Client: A glutamate in one of my target's helices faces every CDR loop of my nanobody. The target is a CarD-like/TRCF RNAP-interacting domain-containing protein from Eubacteriales.

Target sequence: MSKIKAGDIVGRKSHECDLYFKVMDIRTGEDGSDMAMLKGIDHRLIVFCPLDDLVKIRGTDIEAYWQEVFTRNIKQVKKIIERQEHEHAGNIARALGKINEKHD

Starting nanobody: EVQLVESGGGLVQAGGSLRLSCAASGSTSGIGLMRWYRQAPGKQRELVASIRGLTPTLYVDSVKGRFTISRDNAENTLYLQMNSLKPEDTAVYYCWDRDSDDYDIHYWGQGTQVTVSS

Predicted complex (target, then binder):
């Protein structure tokens, strides 16, 4: 079992490893407790967490996590494109209505 | 929105096996995090197993080597194969999923009862 160190990808046991983080720094407090500064690998989230709450995440689990993130991002891009297309169609229809109004 | 329907629970003797299924309908990615939880009478709901995509990511220690989580993306179905069942496994088992756009939104099935007689 390897010791957790800076650069490792970890999950938090207290949160049932719902999200994955990169260990940015590890510090030992004055009371001897080890704390880690964690940064979300796919979110702008910084968390301070006891070292004993962490579990190192295997490479295959990290790959599955990134596939989930990738699919989510593609879905969000598709929503943005669809909204823009509806807005453009509405603008064109409104402009055509104004042209017809002017003919007499 | 997502609907989850569990099945496959029942009464079984210790040492026996059951296979739970969870059919998911509605908008799901088929590759996101899904989980099985269980709740015994008078106890808090506890995580049993998690899977992300087709990759199992976690089992609670009490079920390691006995339970197997899996997923069939073509049928959008989550499974829990439970072998070497013990009376301590008696609980209502719940399927869990979360919204792909808002991770604070969680979906739960109605639960399926598993009873293991000694």
């Amino acid at each position: 079992m390897s010791k957790i160190k800076a650069g490792d990808i970890v999950g938090r046991k207290s949160h049932e490893c719902d999200l994955y983080f990169k260990v940015m720094d590890i510090r030992t407090g004055e009371d001897g407790s080890d704390m880690a500064m964690l940064k979300g690998i796919d979110h702008r989230l910084i968390v301070f967490c006891p070292l004993d709450d962490l579990v190192k995440i295997r490479g295959t689990d990290i790959e599955a996590y990134w596939q989930e993130v990738f699919t989510r991002n593609i879905k969000q891009v598709k929503k943005i494109i669809e909204r823009q297309e509806h807005e453009h169609a509405g603008n064109i229809a409104r402009a055509l209505g104004k042209i017809n109004e002017k003919h007499d | 929105e997502v609907q989850l329907v569990e099945s496959g629970g029942g009464l079984v003797q210790a040492g026996g096996s059951l296979r739970l299924s969870c059919a998911a309908s509605g908008s799901t990615s088929g590759i996101g995090l899904m989980r099985w939880y269980r709740q015994a009478p008078g106890k808090q709901r506890e995580l049993v197993a998690s899977i992300r995509g087709l990759t199992p990511t976690l089992y609670v220690d009490s079920v390691k080597g006995r339970f197997t989580i899996s997923r069939d993306n073509a049928e959008n179905t989550l499974y829990l194969q439970m072998n070497s069942l013990k009376p301590e496994d008696t609980a209502v088992y719940y399927c869990w999923d979360r919204d792909s756009d808002d991770y604070d939104i969680h979906y739960w099935g109605q639960g399926t009862q598993v009873t293991v007689s000694s």

Consultant: That is target Glu68, numbering sequentially along each chain. Its helix also presents Arg72, Lys75 and Lys79, and a nearby loop carries Glu16, Cys17 and Asp18. All structures here are computer models, and the outcomes are predicted from them, not measured. The best design so far serves as the template for each variant.

Client: What does L33M+R35F do in CDR1?

Consultant: Predicted binding is sharply reduced, with no reliable pose. Binder Leu33 only grazes the target, while Arg35 forms a salt bridge and backbone hydrogen bond with target Glu16. Phenylalanine can make neither, though its bulk or the methionine could also be responsible.

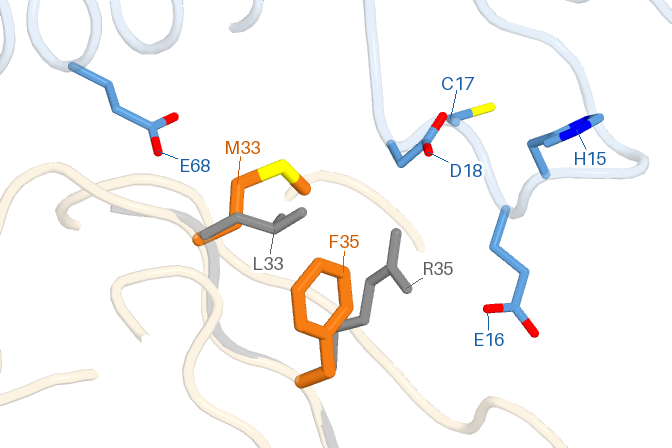
L33M+R35F overlaid on the template's pose near target Glu16 and Asp18, with old side chains gray, new ones orange and target residues blue. Only one of the repeated predictions is pictured each time, with dashes for its possible hydrogen bonds; the text goes by what most predictions agree on, which may be fewer bonds.

Client: And G32R+P56I+D101V?

Consultant: It is expected to hurt. Binder Gly32 and Pro56 have little contact, whereas Asp101 in CDR3 pairs with target Lys75 and Lys79. Valine cannot form those salt bridges, but the pose is too uncertain to assign blame.

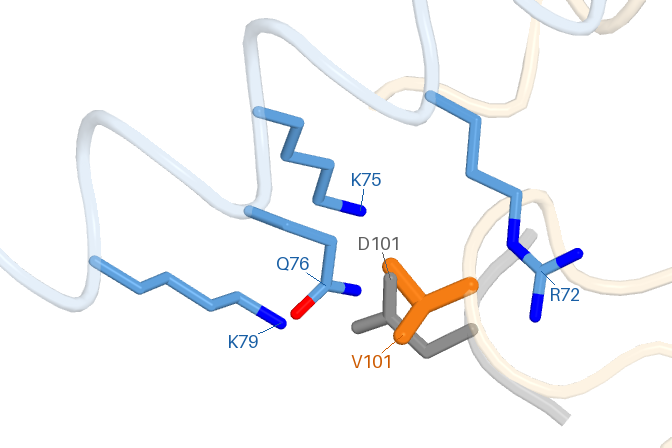
D101V overlaid near target Arg72, Lys75 and Lys79.

Client: What about T55I+D101L?

Consultant: Predicted affinity is higher, so this becomes the template. In CDR2, Ile55 packs against target Thr60 and Ala64, which threonine only brushed. Leu101 trades the salt bridges for packing on target Lys75 and Gln76, keeping its backbone hydrogen bond to Arg72. Long polar side chains offer hydrocarbon stems, which may suit leucine. Binder Arg52 also gains a hydrogen bond to target Tyr20. Neither mutation can take sole credit.

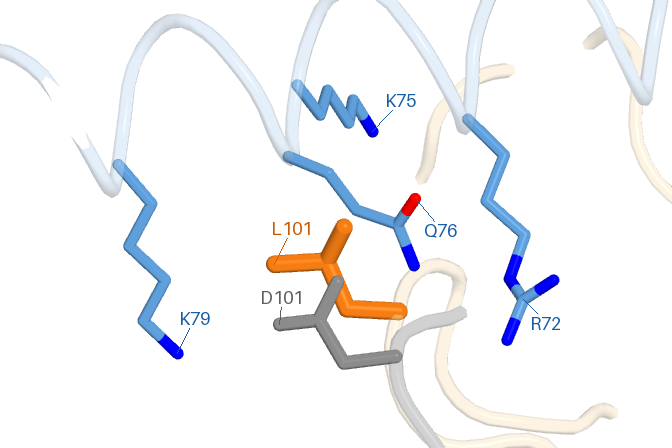
D101L beside target Arg72, Lys75, Gln76 and Lys79.

Client: How does T57S+Y103G fare?

Consultant: Predicted affinity is far lower, and no dependable pose emerges. Binder Thr57 rests on target Asp61, and Tyr103 hydrogen-bonds to Glu68 while lying against Arg72. Serine removes just a methyl group, but glycine removes the whole ring, the likelier cause.

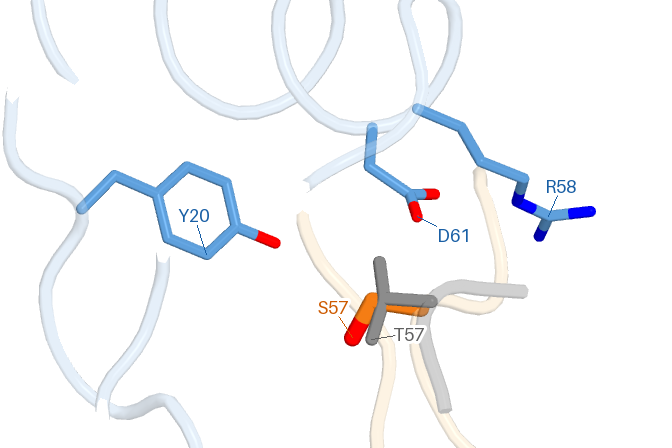
T57S near target Tyr20, Arg58 and Asp61.

Client: Suppose we take R52M+T57S+S100F.

Consultant: That is expected to hurt badly, and the model cannot place it confidently. Binder Arg52 bonds to target Tyr20 and forms a salt bridge with Glu68, while Ser100 hydrogen-bonds to Lys75. Methionine and phenylalanine probably forfeit those links, and position 57 again loses its methyl.

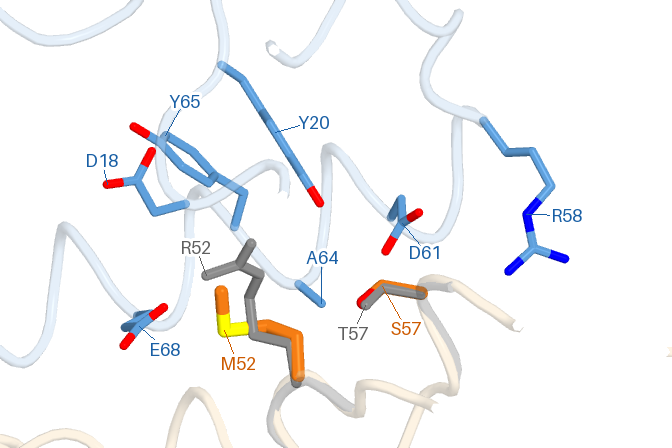
R52M+T57S overlaid near target Tyr20, Asp61 and Glu68.

Client: S29A+Y103K?

Consultant: Predicted binding drops steeply, with no trustworthy pose. Binder Ser29 hardly reaches target Lys75, so I suspect position 103. Lysine might pair with target Glu68, but it replaces a flat ring with a positive charge beside Arg72.

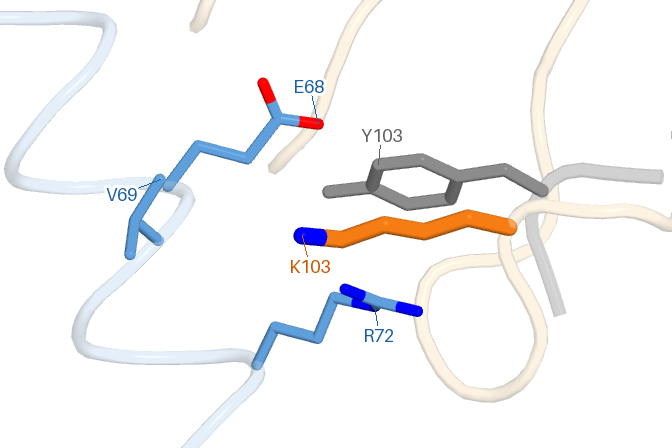
Y103K overlaid near target Glu68, Val69 and Arg72.

Client: What happens with S29L+L101G?

Consultant: Predicted affinity is lower, and the pose is uncertain. Binder position 29 has little contact to lose. Glycine at 101, however, has no side chain to lay against target Lys75 and Gln76, and may loosen CDR3.

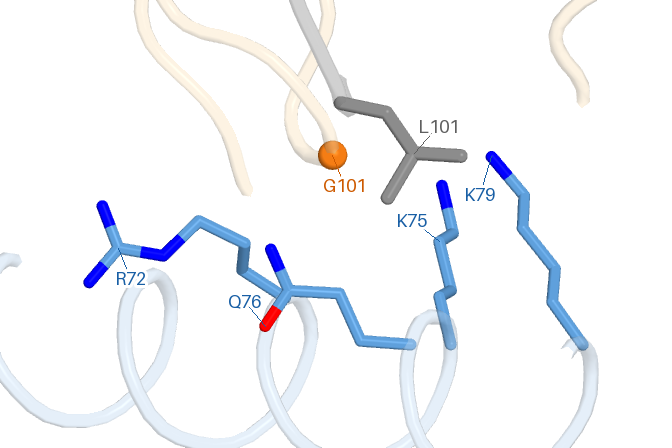
L101G near target Arg72, Lys75 and Gln76.

Client: And G32D+L33R+I55V?

Consultant: Predicted binding is greatly reduced, without a convincing pose. The mutations put an acid near target Glu68, add a long charged chain where binder Leu33's backbone bonds to that glutamate, and trim the side chain covering Thr60 and Ala64. Their effects cannot be separated.

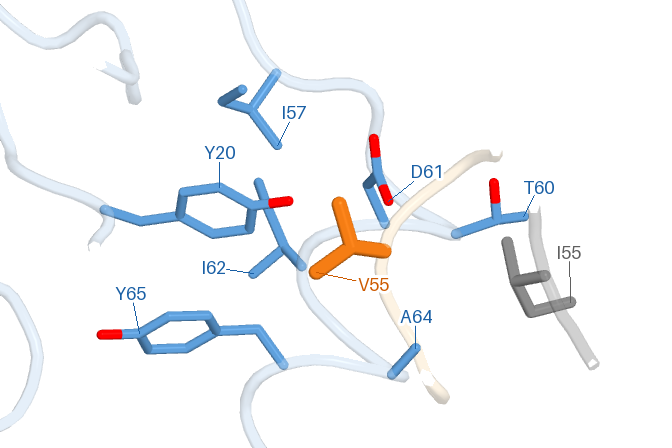
I55V overlaid near target Thr60, Asp61 and Ala64.

Client: How about L101V+Y103W in CDR3?

Consultant: This pair is expected to help, and both carry forward. Val101 keeps leucine's contacts with target Arg72, Lys75 and Gln76, so valine alone seems an unlikely cause of the earlier G32R+P56I+D101V result. Trp103 loses tyrosine's hydrogen bond but packs on target Glu68 and Arg72, suggesting the ring matters more than the hydroxyl. Binder Ser100 adds packing against Lys75.

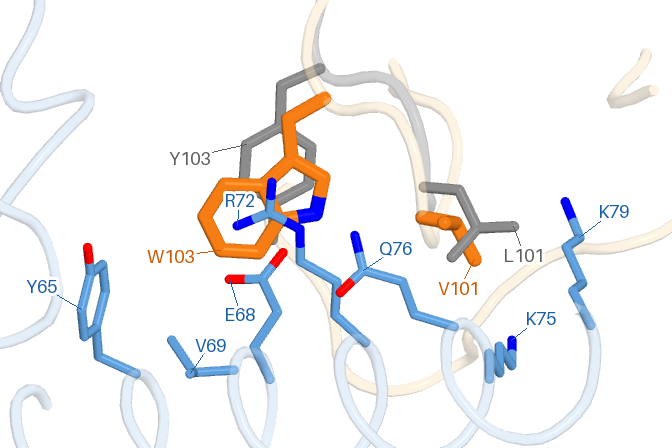
L101V+Y103W beside target Glu68, Arg72, Lys75 and Gln76.

Client: What of P56V+L58Q in CDR2?

Consultant: Predicted binding is reduced. Val56 packs on target Asp61 and Ala64, where proline had no steady contact, and Gln58, like leucine, only skims the target. Binder Trp103 gains packing, but Arg52 loses its hold on target Tyr20 and Ile55 leaves Asp61. Those losses may outweigh the gains.

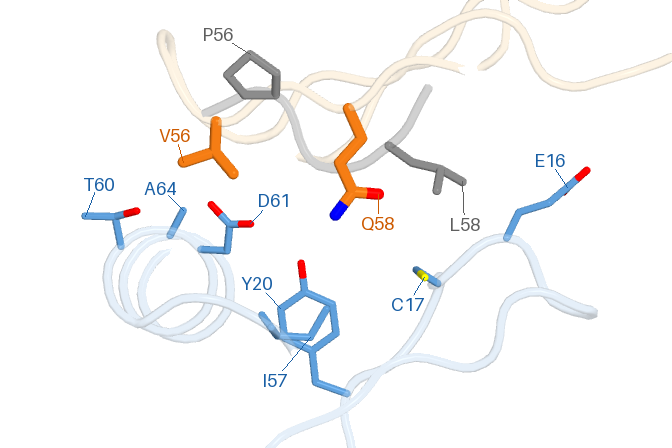
P56V+L58Q near target Cys17, Tyr20, Asp61 and Ala64.

Client: Consider R35I+I55T+W103Y.

Consultant: Predicted binding is improved, making this the template. Ile35 packs on target Glu16 in place of arginine's polar bonds, and binder Tyr37 loses its hydrogen bond there too, so those links appear dispensable. Thr55 keeps isoleucine's packing on target Thr60 and Asp61, and Tyr103 restores the hydrogen bond to Glu68. Binder Arg52 now bonds to the backbone of target Cys17 and Asp18, and Leu33 packs on Asp18. A closer fit to that loop may explain the gain.

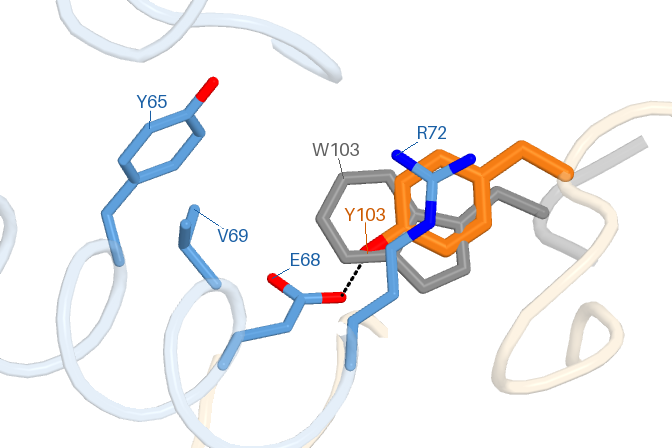
W103Y beside target Tyr65, Glu68 and Arg72.

Client: And I31L+L33Q in CDR1?

Consultant: Predicted affinity falls. Leu31 only grazes target Gln67 and Thr71, where isoleucine packed. Gln33 gains a hydrogen bond to the backbone of target Glu16 but gives up leucine's contacts with Asp18 and Glu68. Binder Leu58 also leaves target Val55. The new bond apparently fails to repay the lost packing.

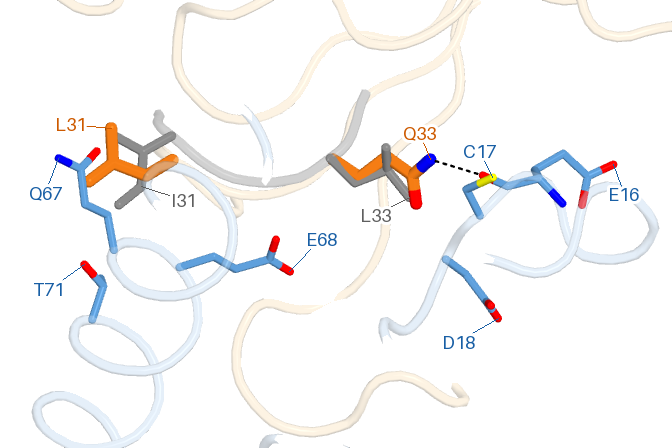
I31L+L33Q near target Glu16, Asp18, Gln67 and Thr71.

Client: S29Q+R52F+T57V?

Consultant: Expect it to hurt severely, with no credible pose. Binder Ser29 and Thr57 are marginal contacts, but Arg52 links the target's Cys17 and Asp18 backbone to Glu68 on the helix. Phenylalanine has neither the charge nor the hydrogen-bond donors, making it the main suspect.

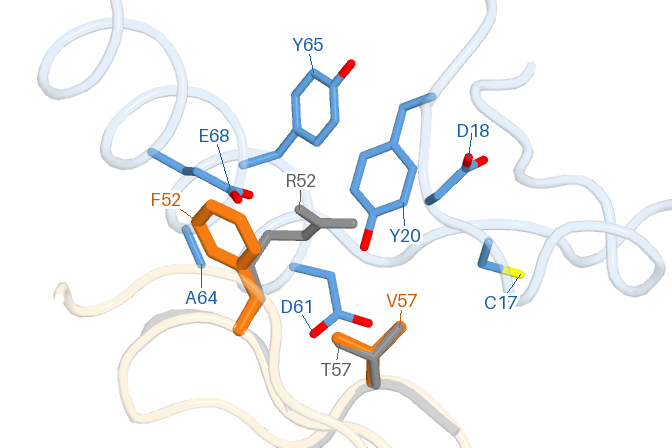
R52F+T57V overlaid near target Asp18, Tyr20 and Glu68.

Client: What does L33K+P56K give?

Consultant: Much lower predicted affinity and an unresolved pose. Binder Leu33 packs on target Asp18, and Pro56's backbone bonds to target Arg58. Lysines might seem suited to the nearby acids, but burying their charges could cost more than pairing returns.

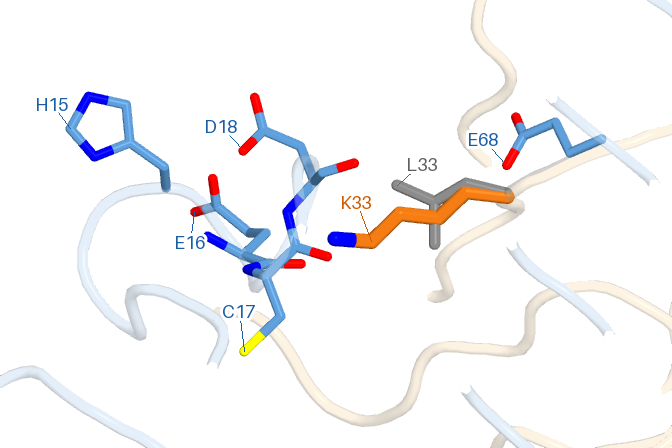
L33K overlaid near target Glu16, Asp18 and Glu68.

Client: And P56V+V101D?

Consultant: Predicted binding is strongly reduced, and the placement is unreliable. The pair replaces the proline near target Arg58 and swaps the hydrophobic side chain on Lys75 and Gln76 for an acid. Lost packing is plausible, but Asp101 formed salt bridges in the starting design, so the contacts do not fully explain this.

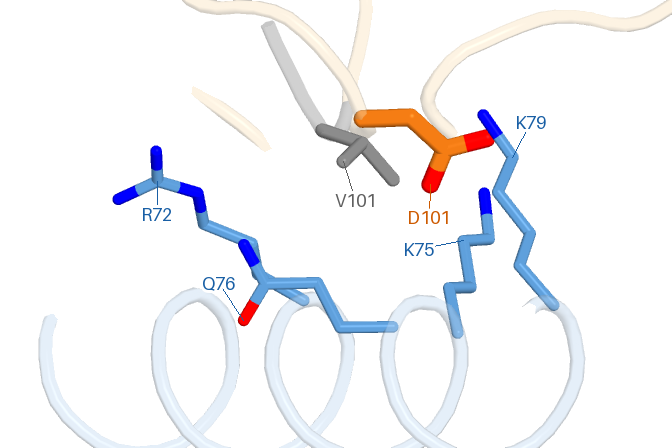
V101D overlaid near target Lys75, Gln76 and Lys79.

Client: How does I31V+S100D do?

Consultant: It is expected to hurt considerably, again with no secure pose. Valine shortens the side chain on target Gln67 and Thr71. Aspartate could in principle pair with target Lys75, but may not fit serine's hydrogen-bond geometry. Either could be responsible.

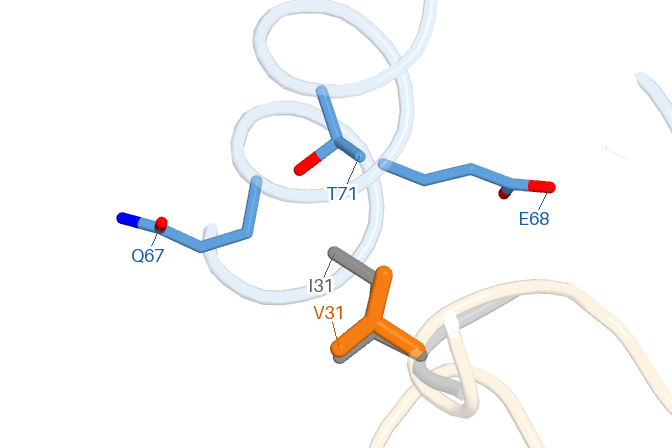
I31V overlaid near target Gln67, Glu68 and Thr71.

Client: What about G32R+P56V?

Consultant: Predicted affinity rises, and both mutations stay. Arg32, like glycine, scarcely meets target Glu68. Val56 exchanges proline's backbone bond to target Arg58 for packing on Cys17, Ile57 and Asp61, a partly hydrophobic patch. Binder Ile31 moves from target Gln67 and Thr71 to Ala64. Binder Leu33 loses its bond to Glu68 but joins Ser50 against target Glu16. Valine offers the more visible explanation, though its earlier pairings fared worse, so context seems to matter.

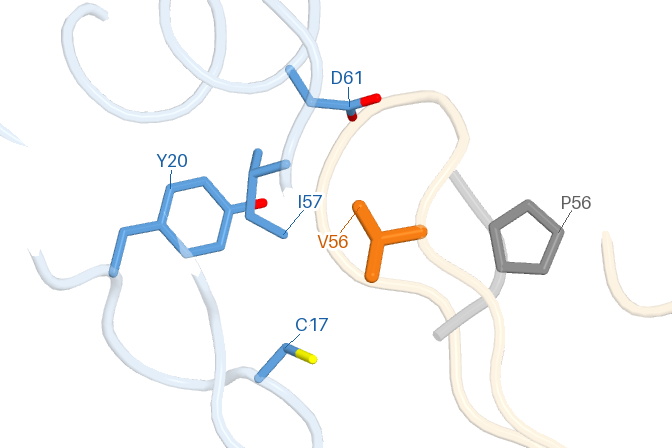
P56V near target Cys17, Ile57 and Asp61, with the old binder overlaid on the new pose.

Client: Which design is best overall?

Consultant: That one, which carries G32R+R35I+P56V+D101V relative to the start. Its predicted binding is greatly improved, and its interface is modelled with confidence.

Final nanobody: EVQLVESGGGLVQAGGSLRLSCAASGSTSGIRLMIWYRQAPGKQRELVASIRGLTVTLYVDSVKGRFTISRDNAENTLYLQMNSLKPEDTAVYYCWDRDSVDYDIHYWGQGTQVTVSS

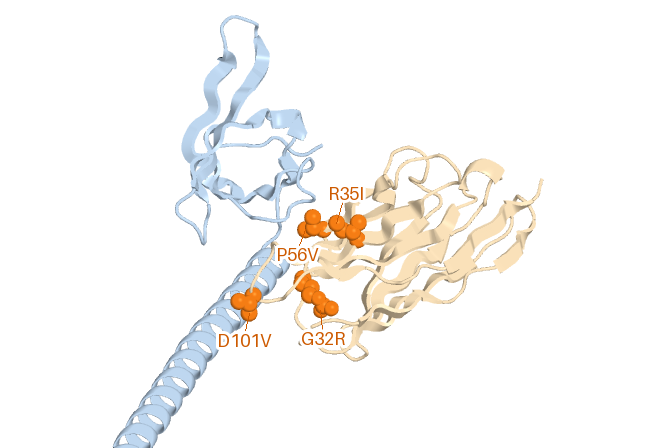
The final complex, with the target pale blue, the binder pale orange and side chains that differ from the start as orange spheres.

Client: So what does this target want from a binder?

Consultant: The predictions favor arginine at binder position 52, bridging the target's Cys17 and Asp18 backbone and Glu68. They favor an aromatic ring at 103 against target Arg72, serine at 100 for Lys75, and valine or leucine at 101 along Lys75 and Gln76.

Around target Glu16 and Asp18, they favor hydrophobic packing from binder Leu33, Leu47 and Leu58, with isoleucine accepted at 35. Binder Ile31, Leu54, Thr55 and Val56 cover the surface around target Asp61 and Ala64.

They disfavor replacing binder Arg52, removing the ring at 103, glycine at 101 and positive charge at 33, although each was tested only alongside other mutations. Despite the site's many charges, the models often prefer a well-fitted hydrophobic side chain to another salt bridge.